# Tuning a nanobody against cellular retinoic acid binding protein 2

An aspartate sits in a loop of cellular retinoic acid binding protein 2, an acidic residue right beside a patch of hydrophobic ones. A nanobody that covers this site meets both kinds of chemistry.

Target sequence: MPDFSGNWKIIRSENFEDLLKVLGVNVMLRKIAVAAASKPAVEIKQEGDTFYIKTSTTVRTTEINFKIGEEFEEQTVDGRPCKSLVKWESENKMVCEQRLLKGEGPKTSWTRELTNDGELVLTMTADDVVCTRVYIRE

Starting nanobody: QVQLQESGGGLVQPGGSLRLSCAASGFISNKYTMSWVRQAPGEGREWVSSIILSNGKTYYADSVKGRFTIARDNVKNTLYLLMDSLKSDDTAVYYCARGYSILYYDSWGQGTQVTVSS

Folding the sequences together gives this model.
Amino acid sequence: MPDFSGNWKIIRSENFEDLLKVLGVNVMLRKIAVAAASKPAVEIKQEGDTFYIKTSTTVRTTEINFKIGEEFEEQTVDGRPCKSLVKWESENKMVCEQRLLKGEGPKTSWTRELTNDGELVLTMTADDVVCTRVYIRE
Amino acid sequence: QVQLQESGGGLVQPGGSLRLSCAASGFISNKYTMSWVRQAPGEGREWVSSIILSNGKTYYADSVKGRFTIARDNVKNTLYLLMDSLKSDDTAVYYCARGYSILYYDSWGQGTQVTVSS
């Protein structure tokens, strides 16, 4: 069974600003968010199919607790409250579909995959734009 | 649901100053961001300034840097926007907003009008 637990350091980020643009974020706020997201503090604790994930930047801290197959509340990458449901796509990859609690917006989802090389690959999707962020254990 | 109420708007000459206030009807957790957003007639909403409640860091749009100051009074549960060196381009309705991030706001006040005219 793969173990996502650890403190994770980001090593690569692609299309984060483009993701924010699709979400309707203005250019000045995109620059602030991109800078803050360059050094996130990421902590994951996994026990079986139960997960705790904490992500901290200078502009935002999120904490989620979930069990695979059970809906939970979180926020989209830009902070909109949503219902999320995570399922295993493979032994090493989980996929999350999101639906907004209120209002309308781009369709969002995320995936987290643990590679054989020990990298954590996060994808975040809004409509047809995919942001990829890659982490290694500290 | 928190209610946000702005006040302090008015008519002022170019170069003048105003202080806007935003009173919240209830407790606002430090996990929130508070922001000022403005809207001029016939235009979209323009982000002005934000304060991250968990760490006190502040951010400003380039158009207002050095002229505007966002501040929070924790005792009074009130957000302020101190506006100096006002220009005609600052004429707008100013809204106080709350959100879990600086990117999206879930609660808005009704706005206060600021008019800068010679």

Numbering runs sequentially along each chain and follows no antibody scheme. Every structure here, like every gain, loss or tie in binding, is computed rather than measured.

The aspartate is the target's D78. In the nanobody's CDR3 loop, S101 hydrogen-bonds to its backbone, while L103 lies between it and the target's V25, L29 and A33. CDR2 meets the target's T58 and V59, and framework residues cover part of a helix. Each mutant is made from the best design so far, called the parent, and compared with it.

## I52V/Y100H/L103P

Does I52V/Y100H/L103P improve binding? No, predicted binding is far worse.

In the parent, I52 rests on the target's V59, Y100 on its Q75 and P81, and L103 on its hydrophobic patch. The mutant cannot be placed reliably. Proline may distort CDR3, but no single mutation can be blamed.

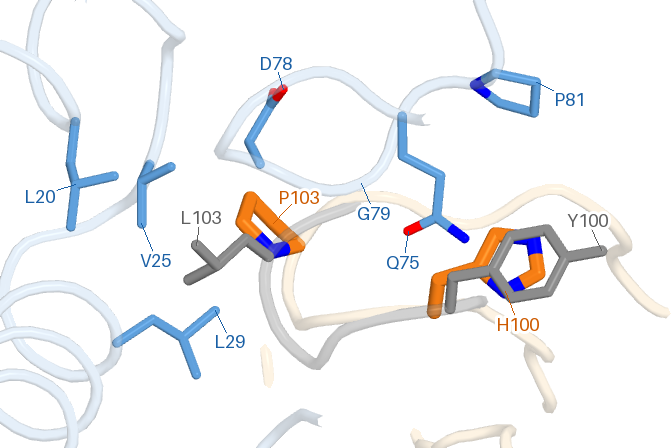
L103P and Y100H overlaid on the parent's pose, with old side chains gray, new ones orange and target residues, including V25, L29, Q75 and P81, blue. The close-ups each come from a single predicted structure, whose polar contacts are dashed; some don't hold up in repeat predictions, and the text doesn't count them.

## Y100T

Is Y100T a tighter or a looser binder than the parent? Much looser, by prediction.

Threonine keeps contact with the target's Q75 and adds a hydrogen bond to it, but no longer reaches P81. The binder's Y104 picks up the target's G79 and P81, while S101 loses the target's R60 and L103 its A33. The new bond seems a poor trade for a broad ring.

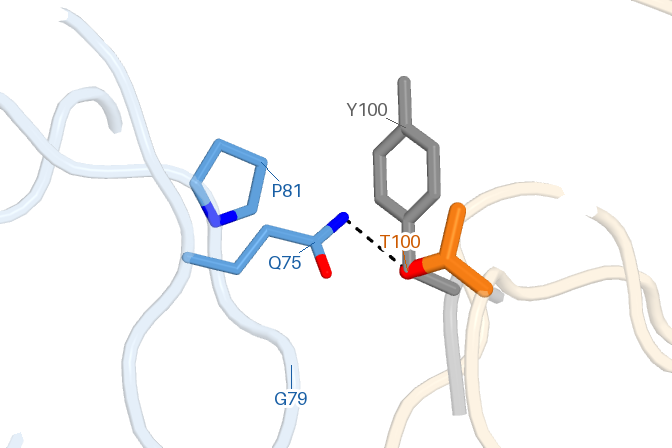
Y100T beside the target's Q75, G79 and P81.

## Y59I

Would Y59I hurt the nanobody's grip? No, it is predicted to improve it.

This CDR2 tyrosine leans on the target's I32 and V59, which isoleucine only grazes. Lighter contact does not itself explain the gain, though a smaller aliphatic side chain may sit more comfortably here. Y59I is carried forward.

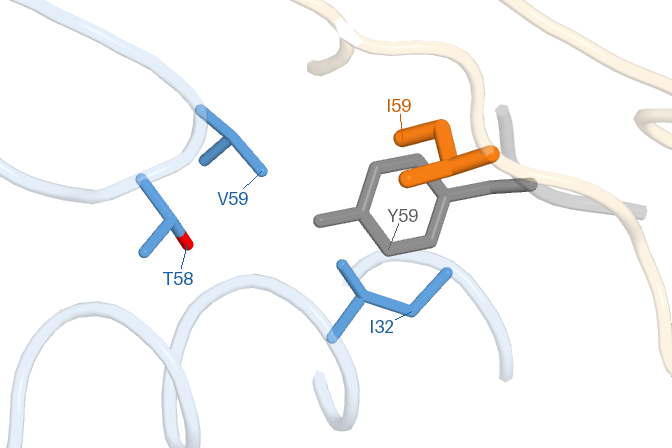
Y59I beside the target's I32, T58 and V59.

## Y104D

Does Y104D make the nanobody a less effective binder? Yes, far less effective in the model.

The parent's Y104, in CDR3, lies against the target's D78 and R80, and the mutant has no dependable pose. Aspartate might seem a good partner for arginine, but it gives up the ring and could be repelled by D78.

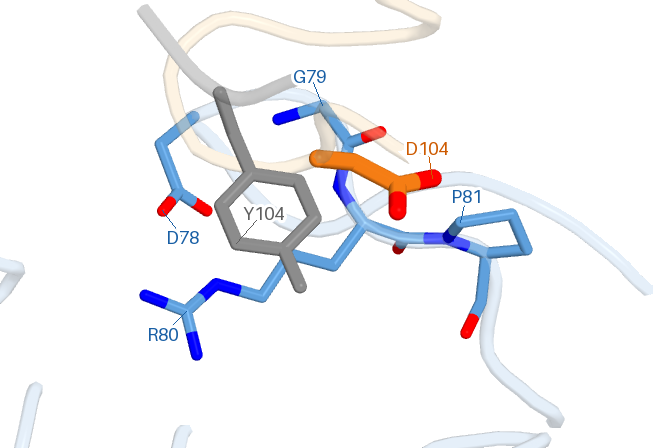
Y104D overlaid on the parent's pose, near the target's D78 and R80.

## I59A/S101E/Y104E

How does I59A/S101E/Y104E stack up against the parent? Far behind on predicted binding.

Alanine trims a side chain that only brushes the target's I32 and V59. The glutamates replace two residues that both contact the target's D78, so crowded negative charge is a plausible cause. With the pose uncertain and the mutations combined, that remains a guess.

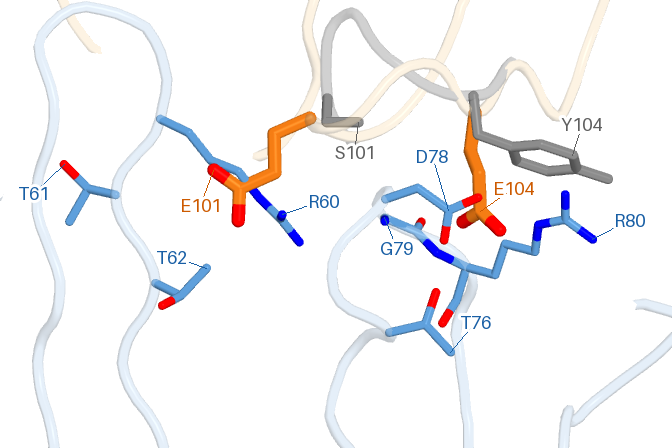
S101E and Y104E overlaid on the parent's pose, near the target's R60, D78 and R80.

## Y100F

Does Y100F strengthen binding? No, the prediction is roughly neutral, and the parent stays.

Phenylalanine still covers the target's Q75 and P81, giving up only G79. Taken with Y100T, this suggests that the ring matters much more than the hydroxyl.

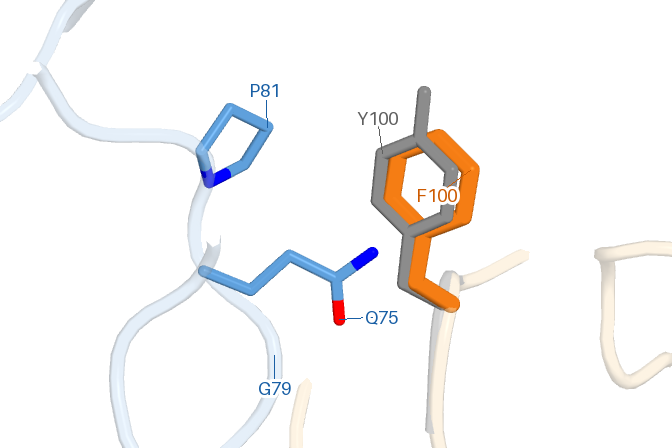
Y100F beside the target's Q75, G79 and P81.

## L103Q

Does L103Q bind more tightly or more loosely than the parent? More loosely, as computed.

Leucine touches the target's V25, L29, A33 and D78, whereas glutamine keeps only V25. The binder's Y104 also loses the target's D78. A polar amide probably suits this mostly greasy patch poorly.

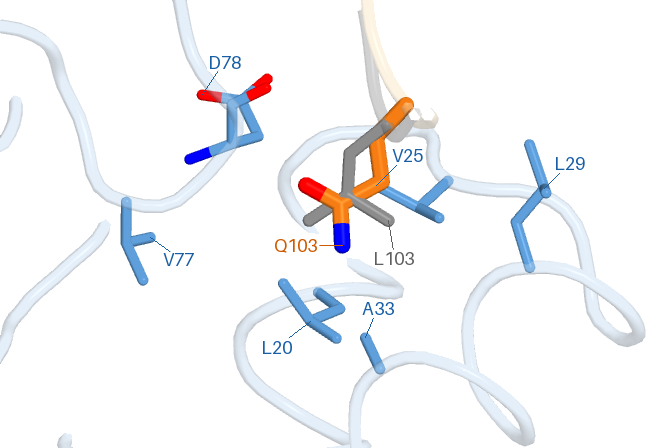
L103Q among the target's V25, L29, A33 and D78.

## Y104N

Would Y104N weaken the nanobody's hold? Yes, binding is expected to weaken.

Asparagine stays against the target's R80 and swaps tyrosine's packing against D78 for a hydrogen bond. The loss is milder than with aspartate, which fits the idea that losing the ring costs something and adding negative charge costs more.

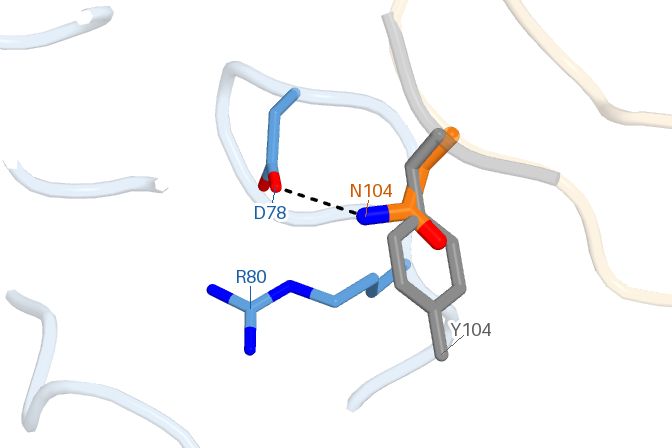
Y104N beside the target's D78 and R80.

## Y105S

Does Y105S leave the binder less effective? No, it is predicted to be more effective.

This CDR3 tyrosine only skims the target's L29, and serine makes no lasting target contact, so the contacts do not explain the improvement. Y105S joins Y59I in the parent.

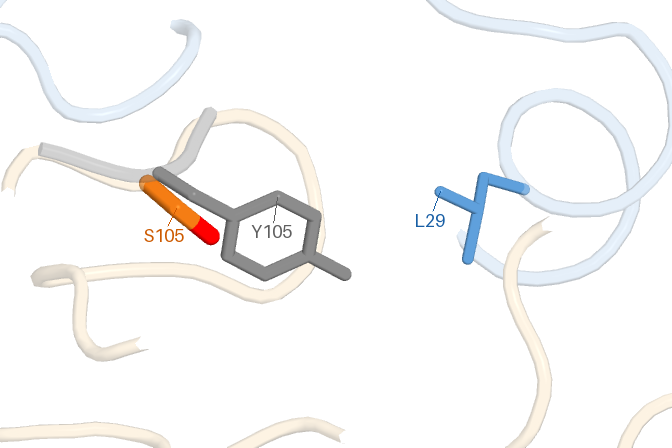
Y105S near the target's L29.

## T33S/K57H/I59V

How does T33S/K57H/I59V compare with the parent? It comes out ahead on modelled binding.

Position 33, in CDR1, has no steady contact before or after. In CDR2, lysine lies along the target's T58 and V59, which histidine hardly reaches. At the binder's position 59, valine meets the target's I32, where isoleucine in the current parent meets its V59. Valine may fit the helix well, but the credit cannot be divided. All three mutations are kept.

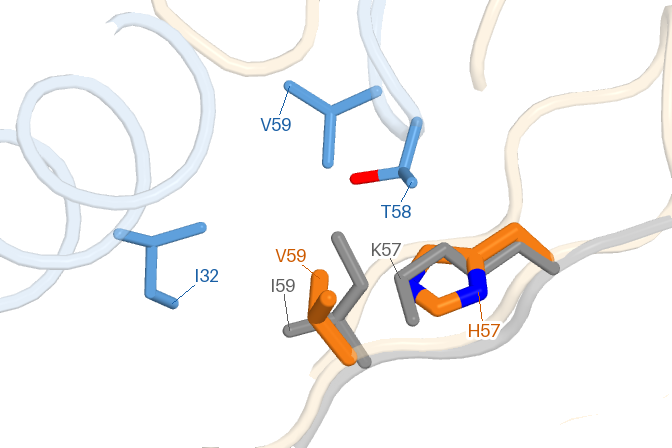
K57H and I59V beside the target's I32, T58 and V59.

## Y100V/I102N/Y104Q

Does Y100V/I102N/Y104Q improve binding? No, computed binding is far worse.

The parent's Y100 covers the target's Q75 and P81, I102 its L29, and Y104 its R80. No trustworthy pose emerges for the mutant. Removing both rings and making position 102 polar probably strips too much packing surface from CDR3.

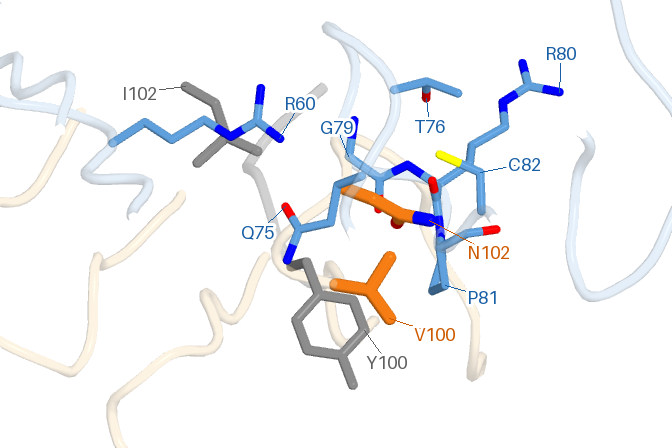
Y100V and I102N overlaid on the parent's pose, with the target's R60, Q75, R80 and P81.

## Y100D/S101D/L103Y

Is Y100D/S101D/L103Y tighter or looser than the parent? It is predicted to be far looser.

The aspartates replace the ring on the target's Q75 and P81 and the serine bonded to its D78. Tyrosine replaces a leucine nestled among the target's L20, V25, L29, A33 and D78. Repulsion and crowding could both contribute, but the mutant's placement is too uncertain to tell.

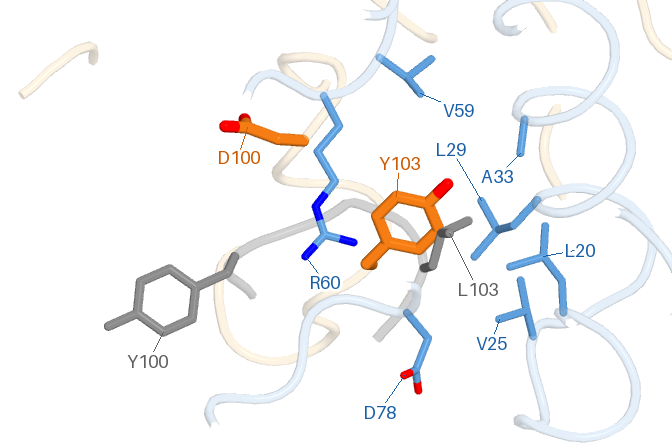
L103Y and Y100D with the target's L20, V25, L29, A33 and D78.

## I52Y

Would I52Y hurt the grip? Yes, predicted binding weakens sharply.

Tyrosine touches the target's V59 just as isoleucine does, and the binder's H57 now joins it there. However, S101 loses its contact with the target's R60. The extra bulk in CDR2 may disturb how CDR3 sits.

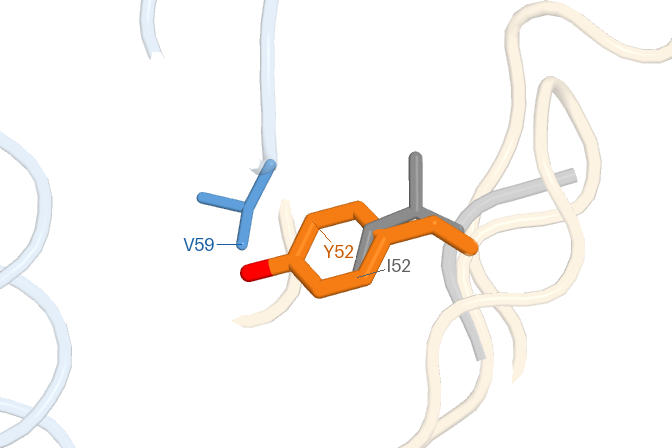
I52Y beside the target's V59.

## I52T/V59Y/Y104P

Does I52T/V59Y/Y104P make binding less effective? Yes, much less so in the prediction.

These positions contact the target's V59, I32 and R80 respectively in the parent, and the mutant has no convincing pose. It restores the tyrosine whose replacement helped earlier, while a polar threonine and a rigid proline may add costs of their own.

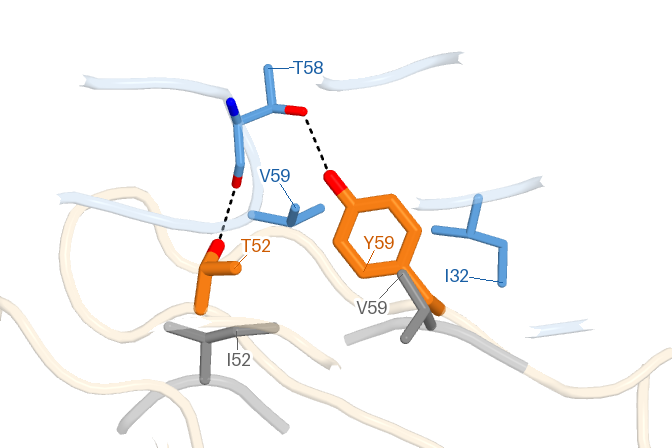
V59Y and I52T near the target's I32, T58 and V59.

## L53G/S101N/Y104F

Where does L53G/S101N/Y104F stand against the parent? Far behind on computed binding.

The binder's L53 makes no steady contact, S101 meets the target's R60 and D78, and Y104 its R80. The mutant's contacts cannot be read reliably. Glycine could loosen CDR2 and asparagine could crowd the serine's spot, so this says little about Y104F alone.

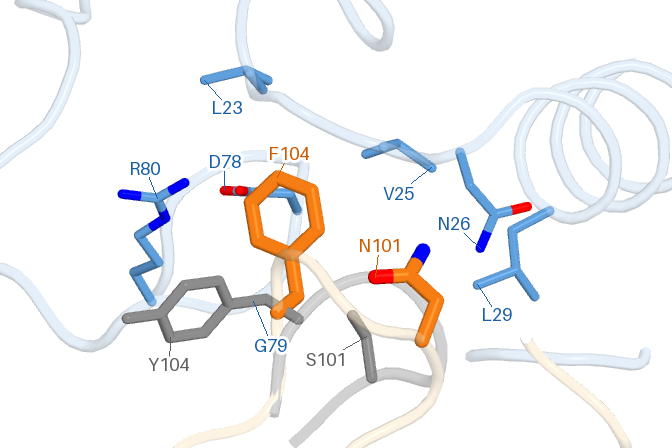
S101N and Y104F overlaid on the parent's pose, near the target's D78, G79 and R80.

## What this target wants from a binder

The best design is T33S/K57H/Y59V/Y105S relative to the start. It is predicted to bind far better, with a confidently modelled interface.

Final nanobody: QVQLQESGGGLVQPGGSLRLSCAASGFISNKYSMSWVRQAPGEGREWVSSIILSNGHTVYADSVKGRFTIARDNVKNTLYLLMDSLKSDDTAVYYCARGYSILYSDSWGQGTQVTVSS

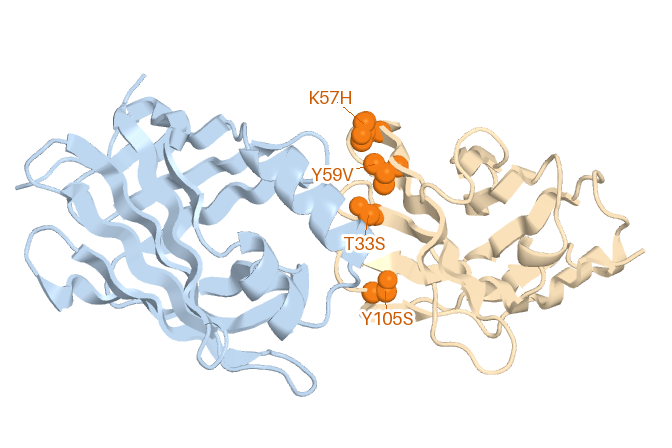
The final complex, with the target pale blue, the binder pale orange and the side chains of T33S/K57H/Y59V/Y105S as orange spheres.

CDR3 carries much of the interface. The predictions favor an aromatic ring at binder position 100 over the target's Q75 and P81, leucine at 103 in its hydrophobic patch, and tyrosine at 104 against its R80. The best design also keeps S101 bonded to the target's D78 backbone and I102 on its L29, though neither is mutated alone.

In CDR2, the predictions favor compact aliphatic side chains over tyrosine at 52 and 59, facing the target's V59 and I32. The binder's N55 bonds to the target's T58 backbone, and framework W47 and A61 cover the helix around its M28, all three untested. At the edge of CDR3, serine is preferred to tyrosine at 105.

The predictions argue against acidic side chains near the target's D78, extra bulk at binder position 52, and trading CDR3's rings or leucine for polar side chains, even when a hydrogen bond is gained.